An exposed methionine sits on a helix of the acyl carrier protein from a Gemmatimonadales bacterium, with leucines on one side and polar residues leading into a loop on the other. A 63-residue, three-helix minibinder covers this site. All structures and binding outcomes here are computed, not measured.

Target: MGDESRISSRVRQLLAQVLDVPPDSIGPGFSADSTGGWTSLNHLMLVSQLESEFEVVFSNQEIGELTSFTAIIEALGRRLDAGT

Starting binder: RKTLRNMVKEEGKDEVIKNLDERIEQLDAIINSDDDEVDDAVKRLAKTFKETLEKWKEIVKKL

Co-folded model of the target and the binder:
């Protein structure tokens, strides 16, 4: 949990890669509602890449909630903390 | 590193397998898509992710 800035940086990079947007455009308010490129295809690829990158597995309920930058960081924090 | 045991504890084995199957089906749709928006690089990633989910499903079945 003390490494949230590193998690935030990695999540920003993954979002930028998957959604093909500048990393600088991804801030606390970035969400599926605030961008037109967050399609269901990109959402699936994003979730799968997050799981691969961080070696975590999300539930279907969590996957439906991974619709913003902050939600992703919070879900990762919970999974990484619980995985120890 | 594996969180599969935690998911089984939280949701039950059958629900976890169902969720993995649904995701595998979605990835199959991408792999087999004729849509121009789905290029070969996306299909290769989807295939890799599908293979990972299939391995996770087999692990869950044995839990």
């Amino acid at each position: 949990m003390g490494d949230e800035s590193r998690i935030s940086s990695r999540v920003r990079q993954l979002l930028a890669q998957v959604l093909d947007v500048p990393p600088d455009s991804i801030g606390p308010g970035f969400s599926a509602d605030s961008t037109g490129g967050w399609t269901s295809l990109n959402h699936l690829m994003l979730v799968s890449q997050l799981e691969s990158e961080f070696e975590v597995v999300f539930s279907n309920q969590e996957i439906g909630e991974l619709t913003s930058f902050t939600a992703i960081i919070e879900a990762l924090g919970r999974r990484l903390d619980a995985g120890t | 590193r594996k969180t599969l045991r935690n998911m089984v504890k939280e949701e039950g084995k059958d629900e976890v397998i169902k969720n993995l199957d649904e995701r595998i089906e979605q990835l199959d749709a991408i792999i087999n898509s004729d849509d121009d928006e789905v290029d070969d690089a996306v299909k290769r990633l989807a295939k890799t992710f599908k293979e990972t989910l299939e391995k996770w499903k087999e692990i869950v079945k044995k839990l």

Binder helix 1 follows the target loop around V57, helix 2 reaches target L41, L44, E51 and N60, and helix 3 covers that methionine, M45. Mutations always refer to the binder.

## Trial 1: Adding a hydroxyl

Should I expect F49Y to boost binding?

Prediction: No, expect little change. On helix 3, tyrosine keeps phenylalanine's packing against target M45, S48 and Q49 and adds a hydrogen bond to Q49. Contacts elsewhere come and go, and the starting design stays.

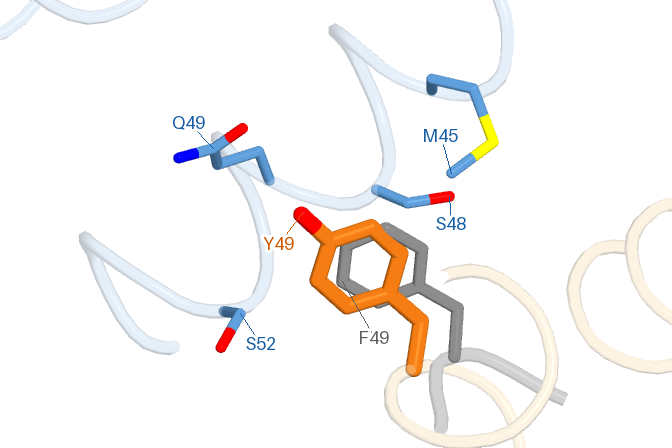
F49Y, with the old side chain in gray, the new in orange, and target M45, S48, Q49 and S52 in blue. Here and below, any dashes link polar atoms that lie close in one sampled model; only those that persist from model to model count as bonds in the text.

## Trial 2: All three helices

Should I expect E10K+L27M+L45I to leave binding intact, or change it?

Prediction: Leave it intact. The charge reversal removes a salt bridge to target R79, methionine gives up packing on target L44, and isoleucine still meets target M45. New packing along the target loop may compensate. None is kept.

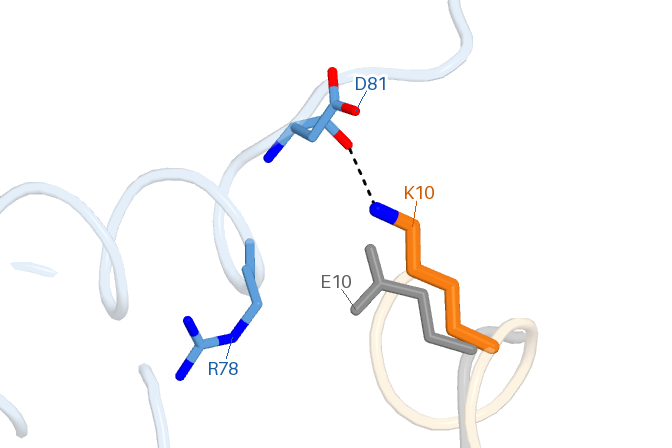
E10K near target R78 and D81, with the old binder laid onto the new pose.

## Trial 3: Moving a branch

Is L53I an upgrade over the running best?

Prediction: No, it's a sideways move. Either side chain only grazes target E51 from helix 3, so the shape probably matters little. Leucine stays.

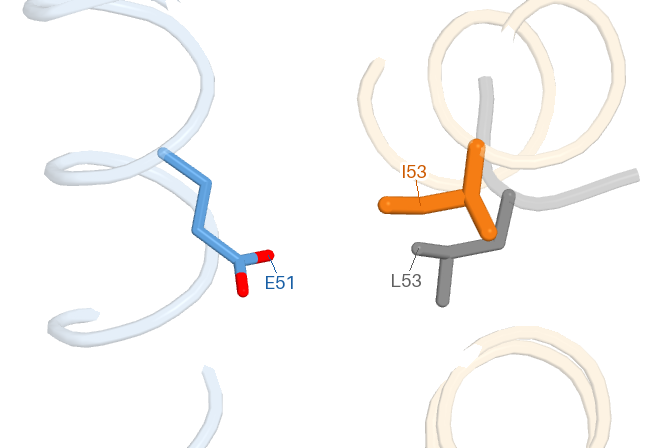
L53I beside target E51.

## Trial 4: Longer side chains

Would V8L+N19Q be a step backward?

Prediction: No, more like standing still. Binder position 8 has no lasting target contact either way. On helix 2, glutamine hydrogen-bonds to target N60's backbone and packs against that residue, apparently filling asparagine's role. Neither is kept.

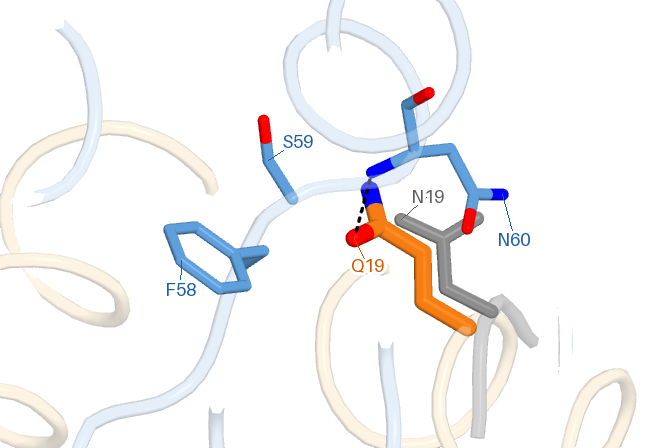
N19Q with target F58, S59 and N60.

## Trial 5: Facing the loop

Is M7N worth making?

Prediction: Probably, yes. A gain in binding is expected. Methionine on helix 1 lies across target V57, F58 and S59, whereas asparagine hydrogen-bonds to the V57 backbone. Loops often leave backbone groups available, which may suit a short amide. Binder L20 also gains packing on target V57. This becomes the running best.

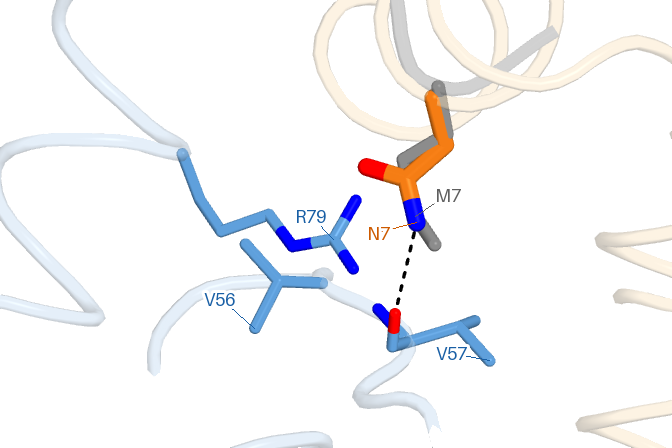
M7N near target V56, V57 and R79, with the old binder laid onto the new pose.

## Trial 6: Relocating a ring

Should I expect L27Y+F49M to boost binding?

Prediction: No, expect a decline. Beforehand, binder L27 skims target S48, and binder F49 rests on target M45, S48, Q49 and S52. The variant cannot be placed reliably, so contacts cannot explain the loss or single out a mutation. Both are dropped.

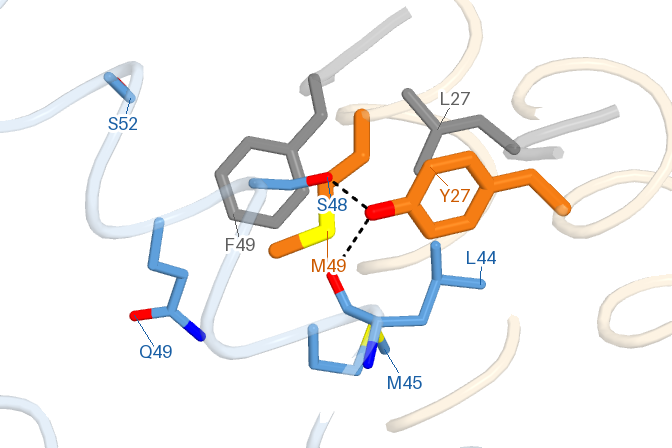
F49M and L27Y with target L44, M45, S48, Q49 and S52.

## Trial 7: Within helix 2

Should I expect R23P+L27F to leave binding intact, or change it?

Prediction: Change it, much for the worse. Binder R23 forms a salt bridge with target E51 and packs against target I63. Proline removes that charge and may distort the helix, while phenylalanine adds bulk near target S48. Either could contribute, and the variant's pose is uncertain. Neither is kept.

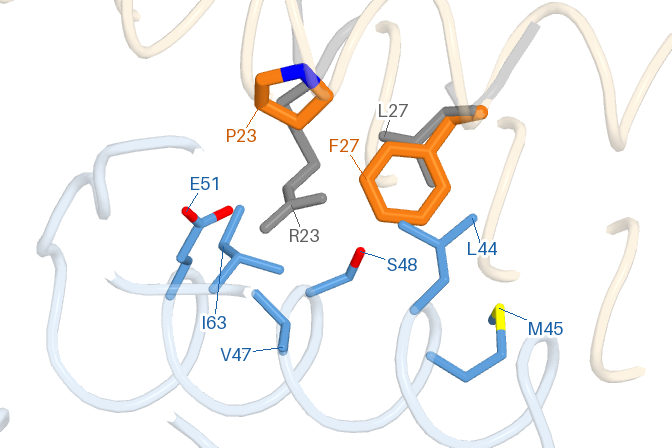
R23P and L27F laid onto the earlier pose, near target L44, S48, E51 and I63.

## Trial 8: A shorter acid

Is E37D an upgrade over the running best?

Prediction: No, it's a sideways move. This binder loop residue goes from brushing target L41 to having no stable contact, so little seems to be at stake. Glutamate stays.

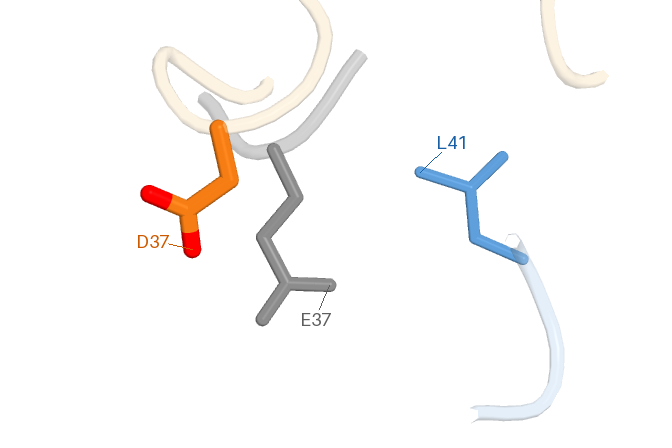
E37D near target L41.

## Trial 9: Early in helix 1

Would T3N be a step backward?

Prediction: No, a step forward. Threonine leans on target V56, while asparagine hydrogen-bonds to the backbone of target F54 and packs against E55. An amide again appears to suit the backbone along this stretch. T3N joins M7N in the running best.

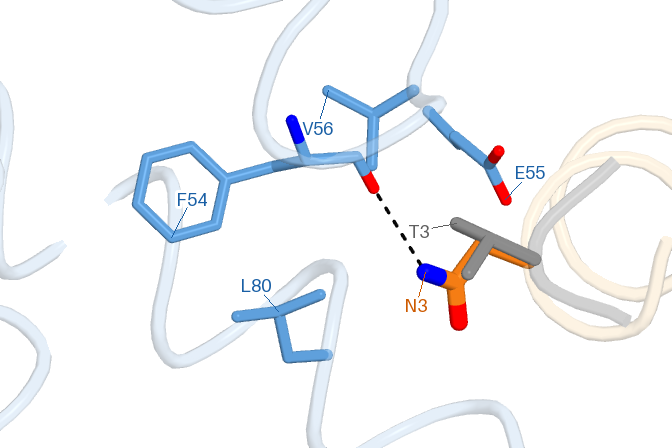
T3N with target F54, E55, V56 and L80.

## Trial 10: Smaller side chains

Is I30V+W56H worth making?

Prediction: Probably, yes. Binding is expected to improve. Valine on helix 2 keeps target L41 but releases L44. Histidine on helix 3 keeps target S52 and E55 but releases E51 and V57. Binder L4, L27 and A46 gain packing on target E55, S48 and M45, respectively. Less bulk may let the helices settle, though neither mutation can be credited alone. Both carry forward.

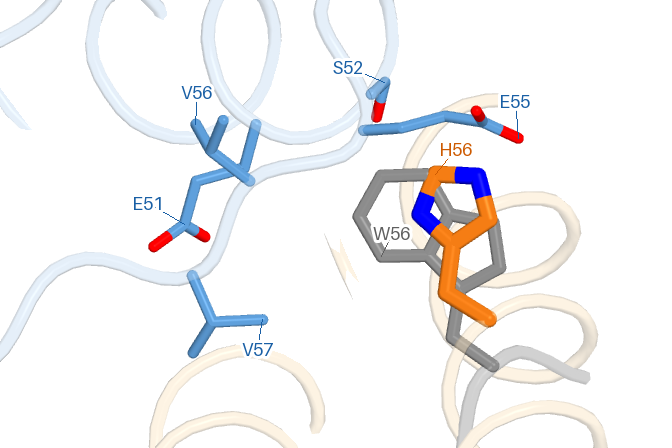
W56H with target E51, S52, E55, V56 and V57.

## Trial 11: Exchanging bases

Should I expect K2R to boost binding?

Prediction: No, expect no real change. The positive charge is conserved, and neither side chain steadily reaches the target from helix 1. The running best stands.

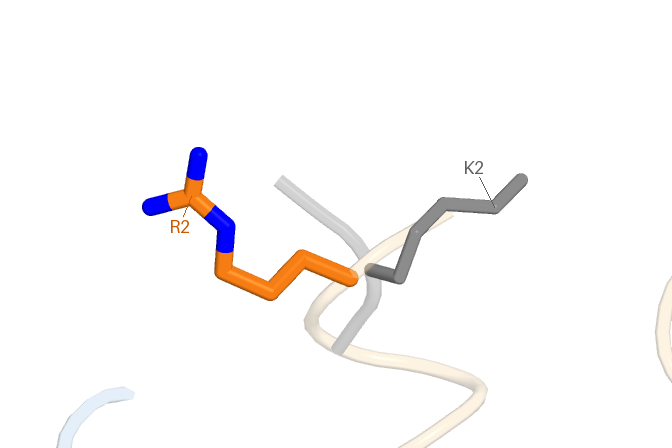
K2R, with no target residue close enough to draw.

## Trial 12: Two arginines

Should I expect K2R+N6R to leave binding intact, or change it?

Prediction: Leave it intact. Binder position 2 still finds no steady partner. Position 6 trades a backbone hydrogen bond to target A82 for one to D81, and its packing shifts likewise, seemingly an even exchange. The pair is set aside.

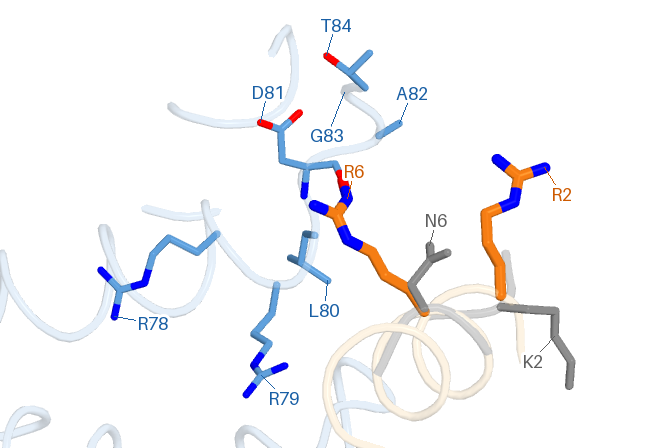
N6R and K2R near target residues R78 through T84.

## Trial 13: The first residues and helix 3

Is R1H+K2R+F49L an upgrade over the running best?

Prediction: Yes, it's an upgrade. Binder position 1 still only grazes target E55, and R2 now brushes target T84. Leucine keeps target S48 and Q49 but loses M45. These contacts don't explain the gain. K2R alone is neutral, hinting that another mutation or the combination matters. All three carry forward.

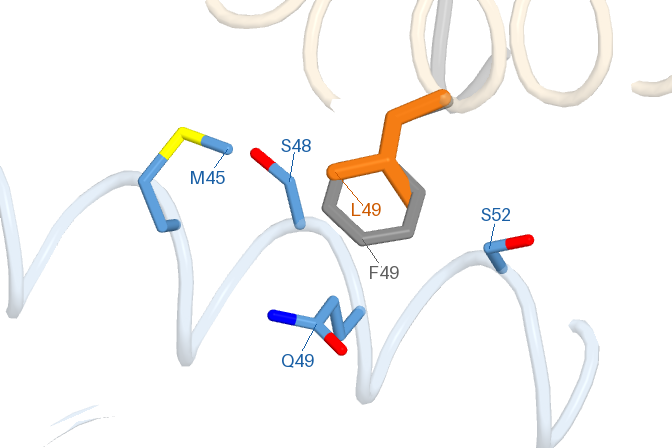
F49L with target M45, S48, Q49 and S52.

## Trial 14: Leucine to amide

Would L4Q be a step backward?

Prediction: Yes, binding worsens sharply. Leucine packs against target E55, and with glutamine no dependable pose emerges. A nonpolar side chain may be needed to seat helix 1 or hold it against the rest of the binder. Leucine stays.

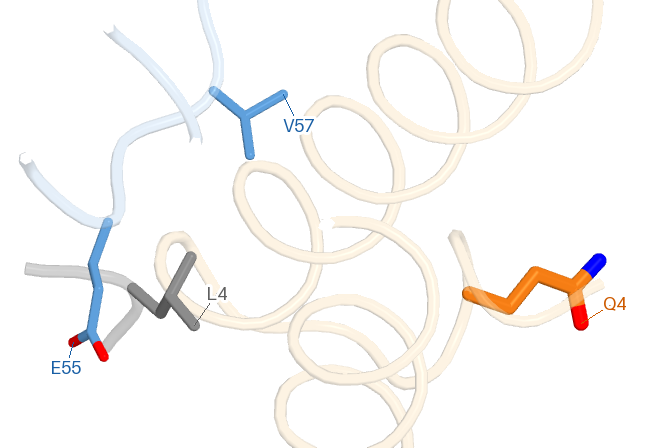
L4Q laid onto the earlier pose, beside target E55 and V57.

## Trial 15: Position 6 alone

Is N6R worth making by itself?

Prediction: Not for binding; no change is expected. Asparagine rests against target G83, while arginine only skims target R78 through D81. This edge of the site seems tolerant, and the running best stands.

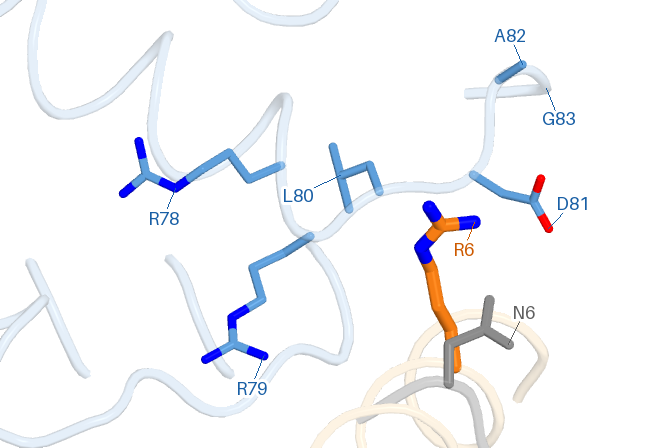
N6R near target residues R78 through G83.

## Trial 16: Changing charges

Should I expect E11Y+L53R to boost binding?

Prediction: No, expect a steep decline. Tyrosine removes a like-charge approach to target E62 but replaces a salt bridge to target R79 with packing. Arginine keeps leucine's packing on target E51 and adds a salt bridge and a backbone hydrogen bond there. However, binder N7, R23 and H56 lose packing on target V57, V47 and S52, respectively. The losses may outweigh the new bonds, though neither mutation is tested alone. Both are dropped.

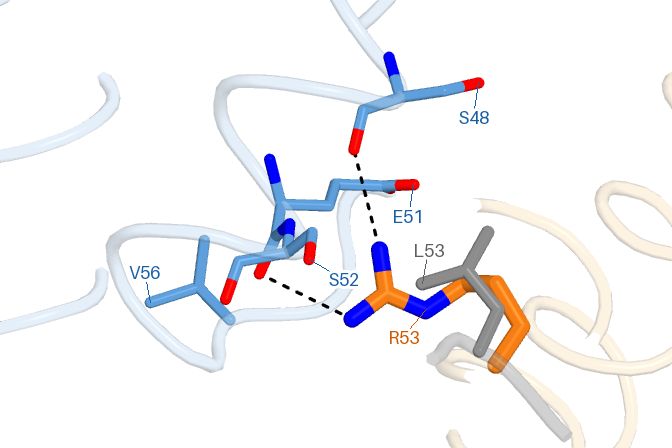
L53R with target S48, E51, S52 and V56.

## Trial 17: One more carbon

Should I expect V42I to leave binding intact, or change it?

Prediction: Leave it intact. On helix 3, valine touches target L41 and M45, while isoleucine keeps only M45. Either nonpolar side chain seems to suit this patch, and valine stays.

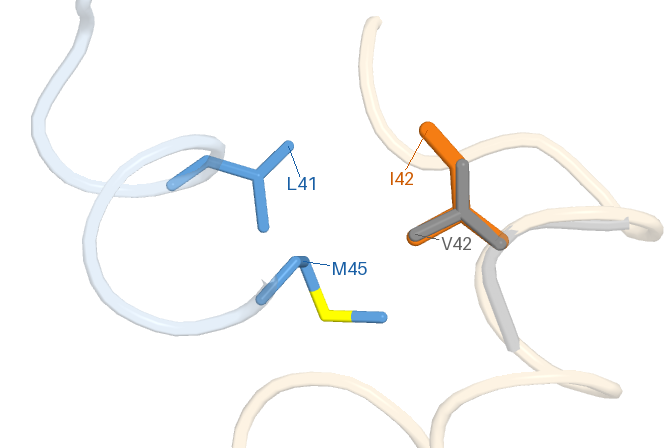
V42I beside target L41 and M45.

## What this target wants

The overall best comes from trial 13 and carries R1H+K2R+T3N+M7N+I30V+F49L+W56H. It is predicted to bind far better than the start, with a confidently modelled interface.

Final binder: HRNLRNNVKEEGKDEVIKNLDERIEQLDAVINSDDDEVDDAVKRLAKTLKETLEKHKEIVKKL

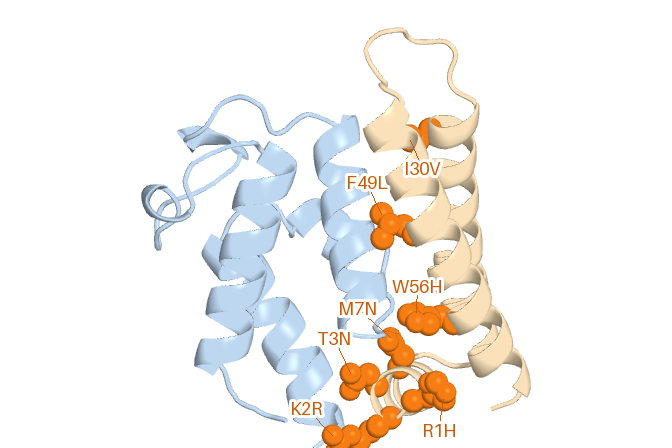
The final complex, with the target pale blue, the binder pale orange and side chains that differ from the start as orange spheres.

On helix 1, the predictions favor short amides at binder positions 3 and 7, which bond to the backbone of target F54 and V57. These are the only gains traced to single mutations. Between them, position 4 favors leucine over glutamine.

Nonpolar binder residues L27, V30, V42, L45 and A46 cover the target's L41, L44 and M45 patch. The favored design also pairs charges: binder R23 with target E51, and binder E10 and E11 with target R79, although E10 appears replaceable in the starting design. Smaller side chains at binder positions 30, 49 and 56 are favored, but only as tested in combination.

The predictions argue against L4Q, R23P+L27F, E11Y+L53R and, less strongly, L27Y+F49M. They offer little reward for conservative swaps at the rim, and an added hydrogen bond or salt bridge is no guarantee of better predicted binding.